# Nanobody mutations against a Haloferacales NTP pyrophosphohydrolase

The target, an NTP pyrophosphohydrolase from Haloferacales: MVFAAGGLLWRDGLDTLAVVHRPRYDDWSLPKGKLEPGELLPETAVREVEEETGFAVRREGFAGRYQYEVSVGPKTVFVWHMRALAERAPPDDEVDELAWLGVDEALARLTYDLERDLLRRATARDGR

The starting nanobody, numbered sequentially like the target: EVQLVESGGGVVQPGRSLRLSCAASGFTISGYIMHWVRQAPGKGLEWIGNIGRNGITEYNPSLKSLVTISRDDSTNTLYLQMNSLRAEDTAIYYCARSPHAPDDDPGNINIFDSWGKGTLVTVSS

Structure prediction before any mutation:
Amino acid sequence: MVFAAGGLLWRDGLDTLAVVHRPRYDDWSLPKGKLEPGELLPETAVREVEEETGFAVRREGFAGRYQYEVSVGPKTVFVWHMRALAERAPPDDEVDELAWLGVDEALARLTYDLERDLLRRATARDGR
Amino acid sequence: EVQLVESGGGVVQPGRSLRLSCAASGFTISGYIMHWVRQAPGKGLEWIGNIGRNGITEYNPSLKSLVTISRDDSTNTLYLQMNSLRAEDTAIYYCARSPHAPDDDPGNINIFDSWGKGTLVTVSS
Repeated sequence: MVFAAGGLLWRDGLDTLAVVHRPRYDDWSLPKGKLEPGELLPETAVREVEEETGFAVRREGFAGRYQYEVSVGPKTVFVWHMRALAERAPPDDEVDELAWLGVDEALARLTYDLERDLLRRATARDGR
Repeated sequence: EVQLVESGGGVVQPGRSLRLSCAASGFTISGYIMHWVRQAPGKGLEWIGNIGRNGITEYNPSLKSLVTISRDDSTNTLYLQMNSLRAEDTAIYYCARSPHAPDDDPGNINIFDSWGKGTLVTVSS
């Protein structure tokens, strides 16, 4: 069982979220990374979002999870809502572009259905 | 159905070159990160390298001077060019595919979701 954690990082009153481009993979995705020894998943989420976006963040409620198969078994990604605070640094070397997008724009930009589906679930009203 | 079929293996003399092919079906090869992996007799799996969706290649540092990975999108085929072959290059060679997911370690063989059956290369006098 492999675990990772990341965030829906919101700015400007929940109107835009951070999506990152990774040139090595040529993809647009949510900021996230693997659980490290001695970490709790919410700590992983904050650390990875701060590293990949360069923003200090405040973690808020749980946004959801998704899972996909890899050769050693399932991999699960846990995602929290977060608030962008101050920009502290450039993104780390694996990210060459950070985009702040409205939800519809993010749904179009994200490369992977898994993350689109998560964003849809996290922003849907109950029964909508 | 996803399938990967390697071909081009066989017996070659040391110092020669060989090109392996991997025919892909059931998916478009340029939409995935594609890999070559080998397993020498009595050894574990060794990652050789990959080609990303954008065509950029990455190699195991110990092999980078000996191999080239390329892809022909019109035939949906992945290639491995091997040069200056040595007896230690004797192995079963596999092609493999990363999952369509935002993974953090595309060179980690533990994440590949599809594998070919392999093609044997024997480097012998």

All structures and effects on binding here are computed predictions, with no experimental test behind them.

## D105->W

What happens when tryptophan replaces D105 in the binder's CDR3 loop?

The mutation is predicted to be deleterious, so the starting design stays. D105 forms a salt bridge with target K34, whereas the mutant cannot be placed reliably on the target. The added bulk or the lost charge could be responsible.

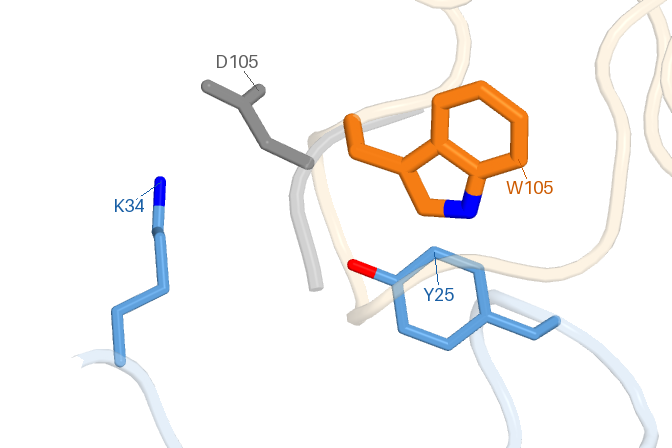
D105->W laid onto the earlier pose near target Y25 and K34, with the old side chain gray, the new one orange and target residues blue. Dashes in these pictures mark polar contacts in a single prediction; the discussion ignores those that don't recur across predictions.

## P102->M

How does methionine fare in place of CDR3 residue P102?

It scores below the starting design. Proline nestles against target K32, Y66, Y112 and E115, and its backbone hydrogen-bonds to K32. Methionine yields no dependable model of the complex, suggesting that a compact, rigid ring suits this site better than a long, flexible chain.

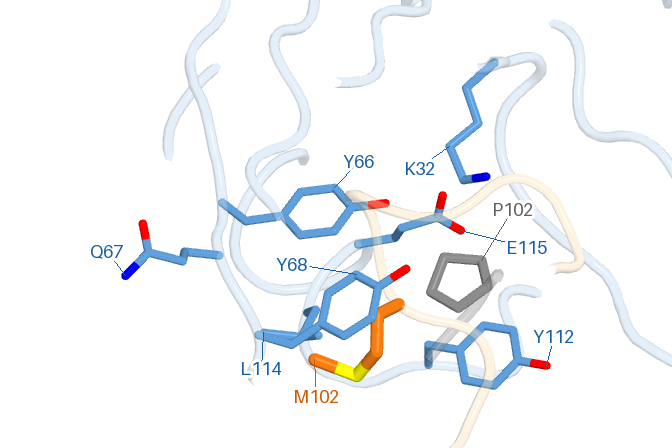
P102->M laid onto the earlier pose, among target residues including K32, Y66, Y112 and E115.

## D103->G

What if CDR3 residue D103 becomes glycine?

The predicted effect is negative. D103 makes a salt bridge with target K75, a hydrogen bond to Y68 and a backbone hydrogen bond to R22. Glycine has no carboxylate and may loosen the loop, either of which could explain why the binder's placement becomes uncertain.

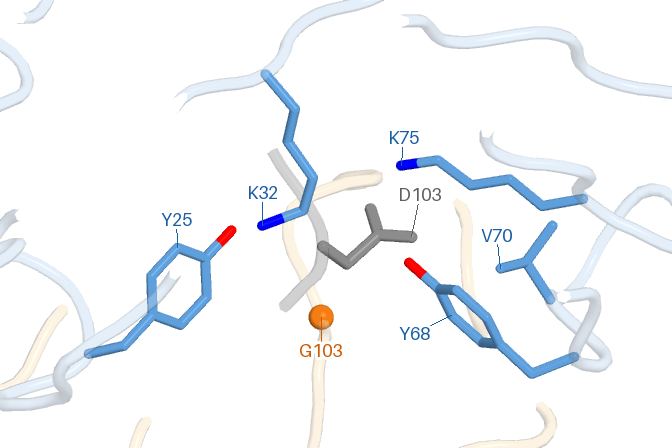
D103->G with target Y25, K32, Y68, V70 and K75.

## A101->V

How does valine compare with alanine at CDR3 position 101?

Valine is predicted to be harmful. A101 rests against target Y68, and the mutant has no well-defined bound position. There may be too little room for a side chain that branches so near the backbone.

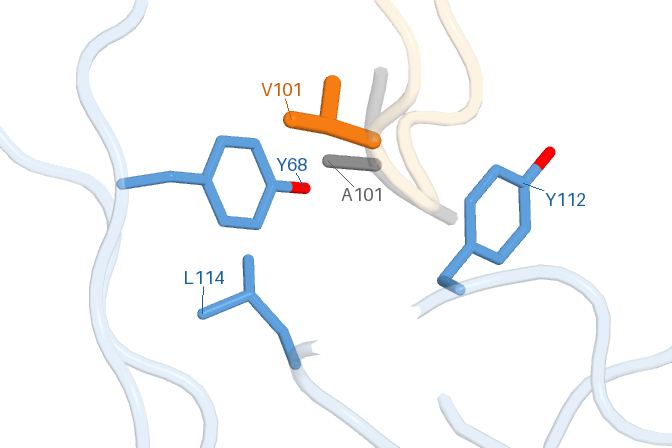
A101->V with target Y68, Y112 and L114.

## P106->E

What does glutamate do in place of CDR3 residue P106?

This design scores below the start. P106 lies against target Y25, while the glutamate version gives no trustworthy arrangement. A charged side chain may be a poor substitute for proline's ring against an aromatic surface.

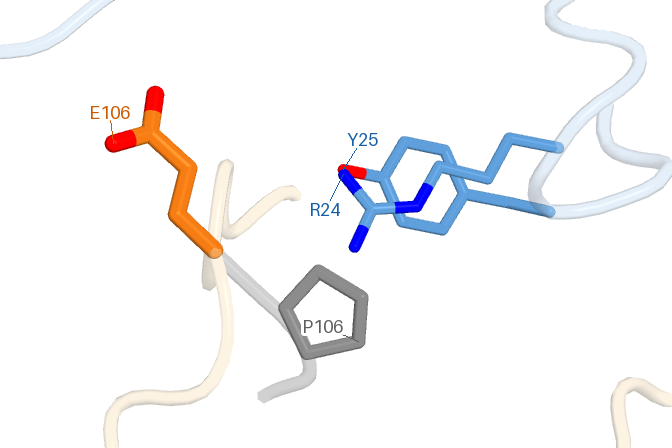
P106->E laid onto the earlier pose beside target R24 and Y25.

## P106->T/N110->D/I111->N

What comes of combining P106->T/N110->D/I111->N in CDR3?

The combination is predicted to be beneficial and becomes the best design so far. T106 still touches target Y25. D110 keeps the packing and backbone pairing with target V72 but gives up the bonds to S71. Where I111 touched target V70 and bonded to S71 through its backbone, the polar N111 leans on K75 and hydrogen-bonds to it.

Elsewhere, binder F112 gains a backbone bond with target S71 as binder I109 loses one. Binder R53 bonds to target Y112, and binder P99 reaches target V70. The loop appears to reseat along this stretch of the target, though no single mutation can be credited.

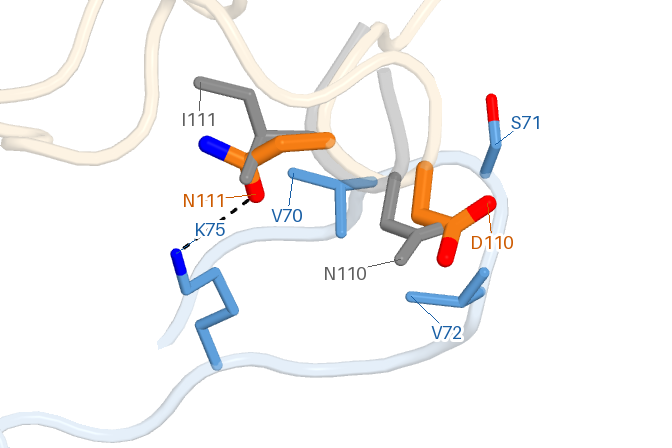
N110->D/I111->N with target V70, S71, V72 and K75.

## N54->I

What is the effect of isoleucine at N54, in CDR2?

It scores below the best design so far, so asparagine stays. Both side chains sit against target D26, and the contacts do not explain the difference.

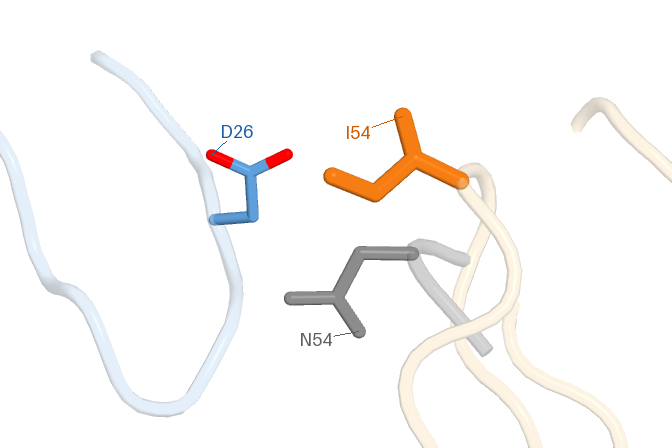
N54->I beside target D26.

## N54->Q/D103->N/D113->N

How does the binder respond to N54->Q/D103->N/D113->N, spanning CDR2 and CDR3?

The predicted effect is strongly negative. Beforehand, binder N54 touches target D26, binder D103 engages target Y68 and K75, and binder D113 grazes target E69, V70 and S71. Afterward, no reliable complex emerges. Neutralizing D103 removes its ability to form the K75 salt bridge, a plausible cause given the glycine result, but the other mutations may contribute.

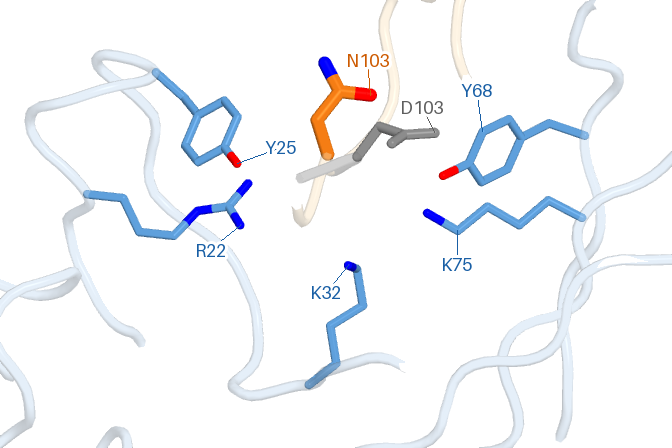
D103->N with target R22, Y25, K32, Y68 and K75.

## G52->M

What if CDR2 residue G52 becomes methionine?

The mutation is predicted to be helpful and is carried forward. Glycine has no consistent contact with the target, whereas methionine just reaches target R24. It may fill spare space at the edge of the interface, although so light a contact is only a partial explanation.

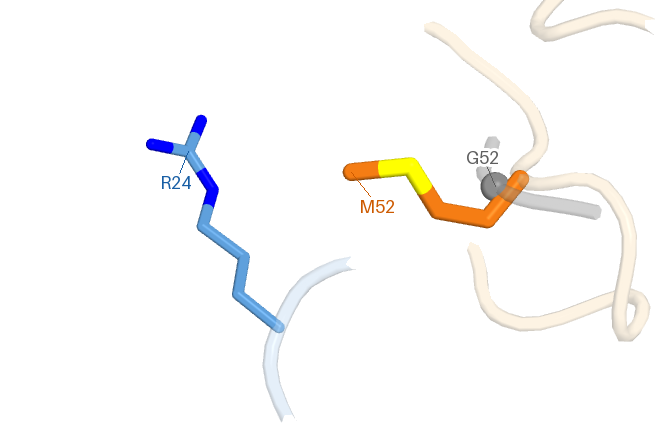
G52->M beside target R24.

## T106->R

How does arginine compare with threonine at CDR3 position 106?

The exchange is predicted to be neutral, and the best design so far keeps T106. Packing moves from target Y25 to R24, bringing positive charges close together. Binder H100 and D103 gain hydrogen bonds to target T111 and R22, respectively, and binder D104 trades its backbone bond to target Y25 for another hydrogen bond to that residue. These gains may offset the repulsion.

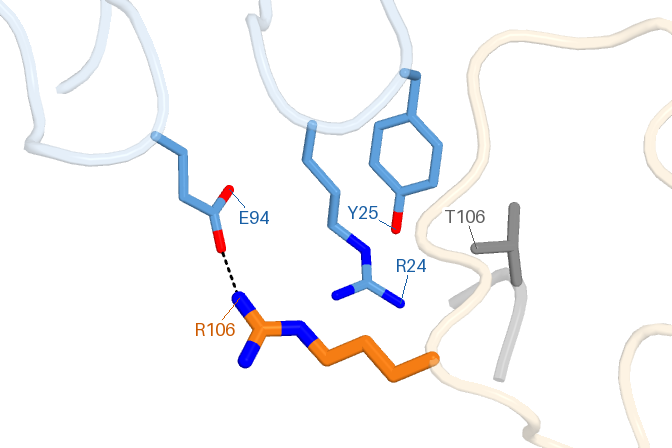
T106->R with target R24, Y25 and E94, the old binder laid onto the new pose.

## D104->Y

What follows when tyrosine replaces D104 in CDR3?

The design scores below the best so far. D104 bonds through its backbone to target Y25 but lies near the similarly charged target E94. Tyrosine removes that repulsion and settles against target K32 and G33. However, binder P102 loses its bond to target K32, and binder D103 loses its hold on target Y68. The large ring seems to make its contacts at its neighbors' expense.

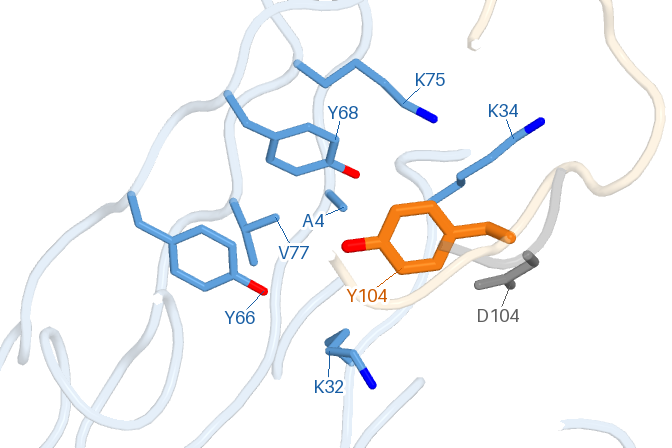
D104->Y among target residues including K32, K34, Y66 and Y68.

## I109->L

Does it matter whether CDR3 position 109 holds isoleucine or leucine?

The swap is predicted to be harmless but brings no gain, so I109 stays. Either residue only brushes target S71, which probably leaves little to distinguish their shapes.

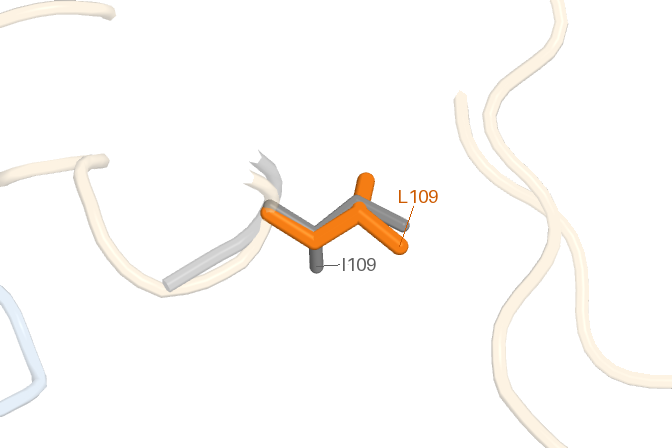
I109->L, with no target residue close enough to be drawn.

## M52->L/A101->Y/F112->L

Where does M52->L/A101->Y/F112->L, across CDR2 and CDR3, leave the design?

It scores far below the best design so far. L52 presses on target R24, and Y101 extends beyond target Y68 to Y112 and L114. Binder L112, however, loses the backbone bonds that phenylalanine had with target S71.

The binder shifts, gaining contacts with target P23 and Y25, while its P99 leaves target Y68 and V70 and its P102 loses the bond to target K32. The tyrosine may pry the loop out of place, though its effect is not isolated.

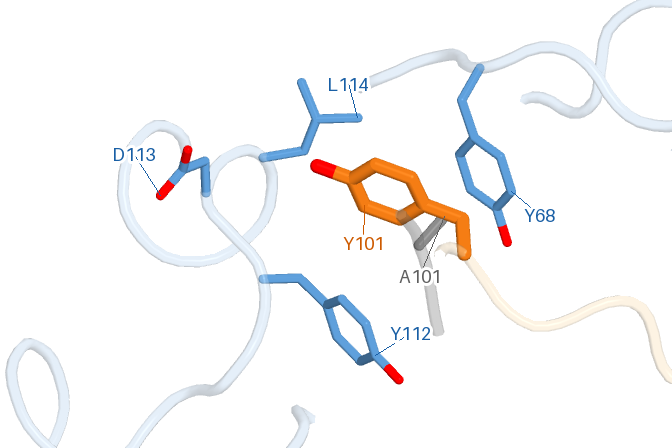
A101->Y with target Y68, Y112, D113 and L114.

## N54->G/A101->Y/T106->V

What about the same tyrosine within N54->G/A101->Y/T106->V?

This set is predicted to be deleterious and is not kept. Binder position 54 only skims target D26 either way, and V106 makes glancing contact with target R24 and Y25 where threonine rested on Y25. Y101 again meets target Y68, Y112 and L114, now also hydrogen-bonding to the target backbone at D113 and L114.

The binder again shifts, with the same losses at P99 and P102 despite new packing on target R24 and Y25. Together with the valine result, this suggests that position 101 needs to stay small.

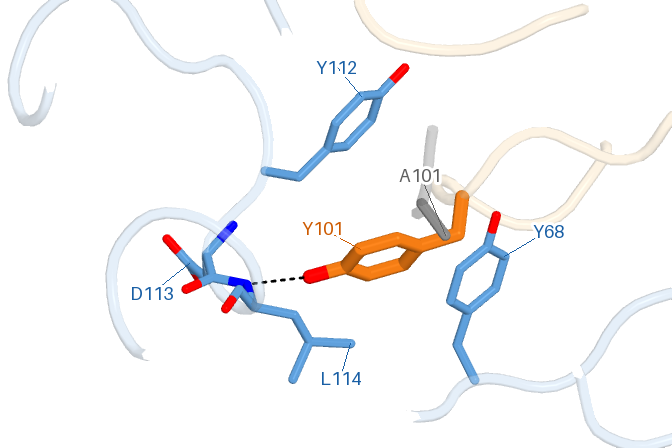
A101->Y beside target Y68, Y112, D113 and L114.

## T106->P

What happens when CDR3 residue T106 returns to proline?

The predicted effect is positive, making this the best design so far. Both residues lie against target Y25, so the differences appear elsewhere. Binder H100 bonds to the backbone of target T111 and touches target D113, while the backbone of binder D103 bonds to target R22.

Binder D104 loses its backbone bond to target Y25 but escapes the repulsion from E94, and binder D105 gives up its salt bridge with target K34. Proline's rigidity may favor a loop shape that fits better overall.

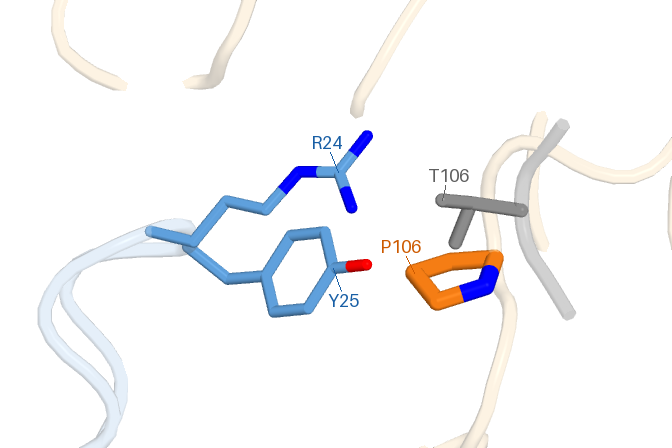
T106->P with target R24 and Y25.

## P102->W

How does tryptophan fare in place of CDR3 residue P102?

It is predicted to be very harmful. Tryptophan still touches target K32 and Y112, adding R22, G33 and a backbone bond to Y68, but it lacks proline's bond to K32 and packing on Y66 and E115. Binder H100 also leaves target D113, and binder D103 leaves target Y68. New contacts elsewhere, including a salt bridge from binder D104 to target K34, apparently cannot compensate. As with methionine, a larger residue seems to fit this site poorly.

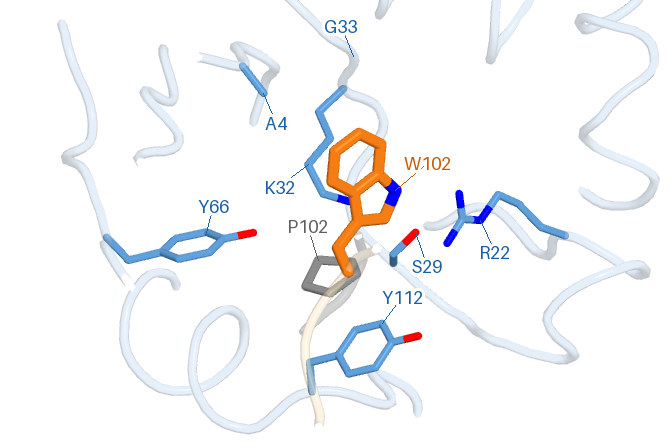
P102->W among target residues including R22, K32, G33, Y66 and Y112.

## G52->M/N110->D/I111->N

Which design is best overall?

The design reached with T106->P scores far above the start in the predictions, and its interface is modeled with confidence. Its net mutations are G52->M/N110->D/I111->N.

Its sequence: EVQLVESGGGVVQPGRSLRLSCAASGFTISGYIMHWVRQAPGKGLEWIGNIMRNGITEYNPSLKSLVTISRDDSTNTLYLQMNSLRAEDTAIYYCARSPHAPDDDPGNIDNFDSWGKGTLVTVSS

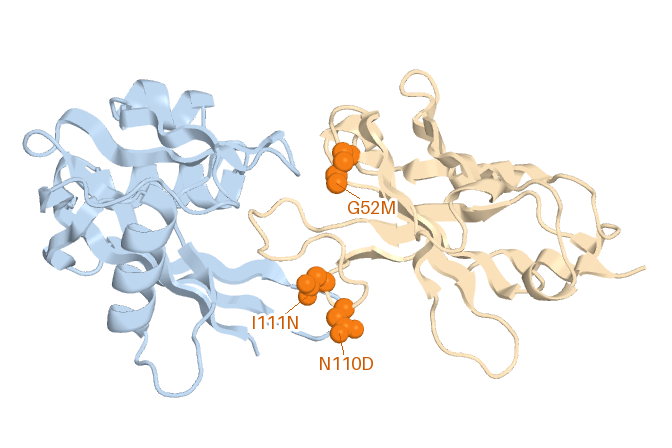
The final complex, with the target pale blue, the binder pale orange and the side chains of G52->M/N110->D/I111->N as orange spheres.

What does this target want from a binder?

The predictions favor a compact, precisely shaped CDR3. Binder P99 and a small A101 rest on target Y68, H100 lies against target Y112, and P102 fits among target K32, Y66, Y112 and E115. Aspartates at binder positions 103 and 104 pair with target K75 and K32, respectively. Proline, against target Y25, is the preferred residue among those tried at 106.

Farther along, the backbones of binder D110 and F112 pair with target V72 and S71, and the polar N111 bonds to target K75. In CDR2, R53 bonds to the target backbone at Y25 and D26, and the acidic E58 pairs with target R24. Methionine is favored over glycine at 52, joining binder I33 on target Y25 in the final model.

The predictions disfavor larger residues at 101 and 102, loss of the carboxylate at 103, bulky aromatics at 104 and 105, glutamate at 106 and isoleucine at 54. Extra contacts from a large side chain are not expected to improve binding when they cost the rest of the loop its fit.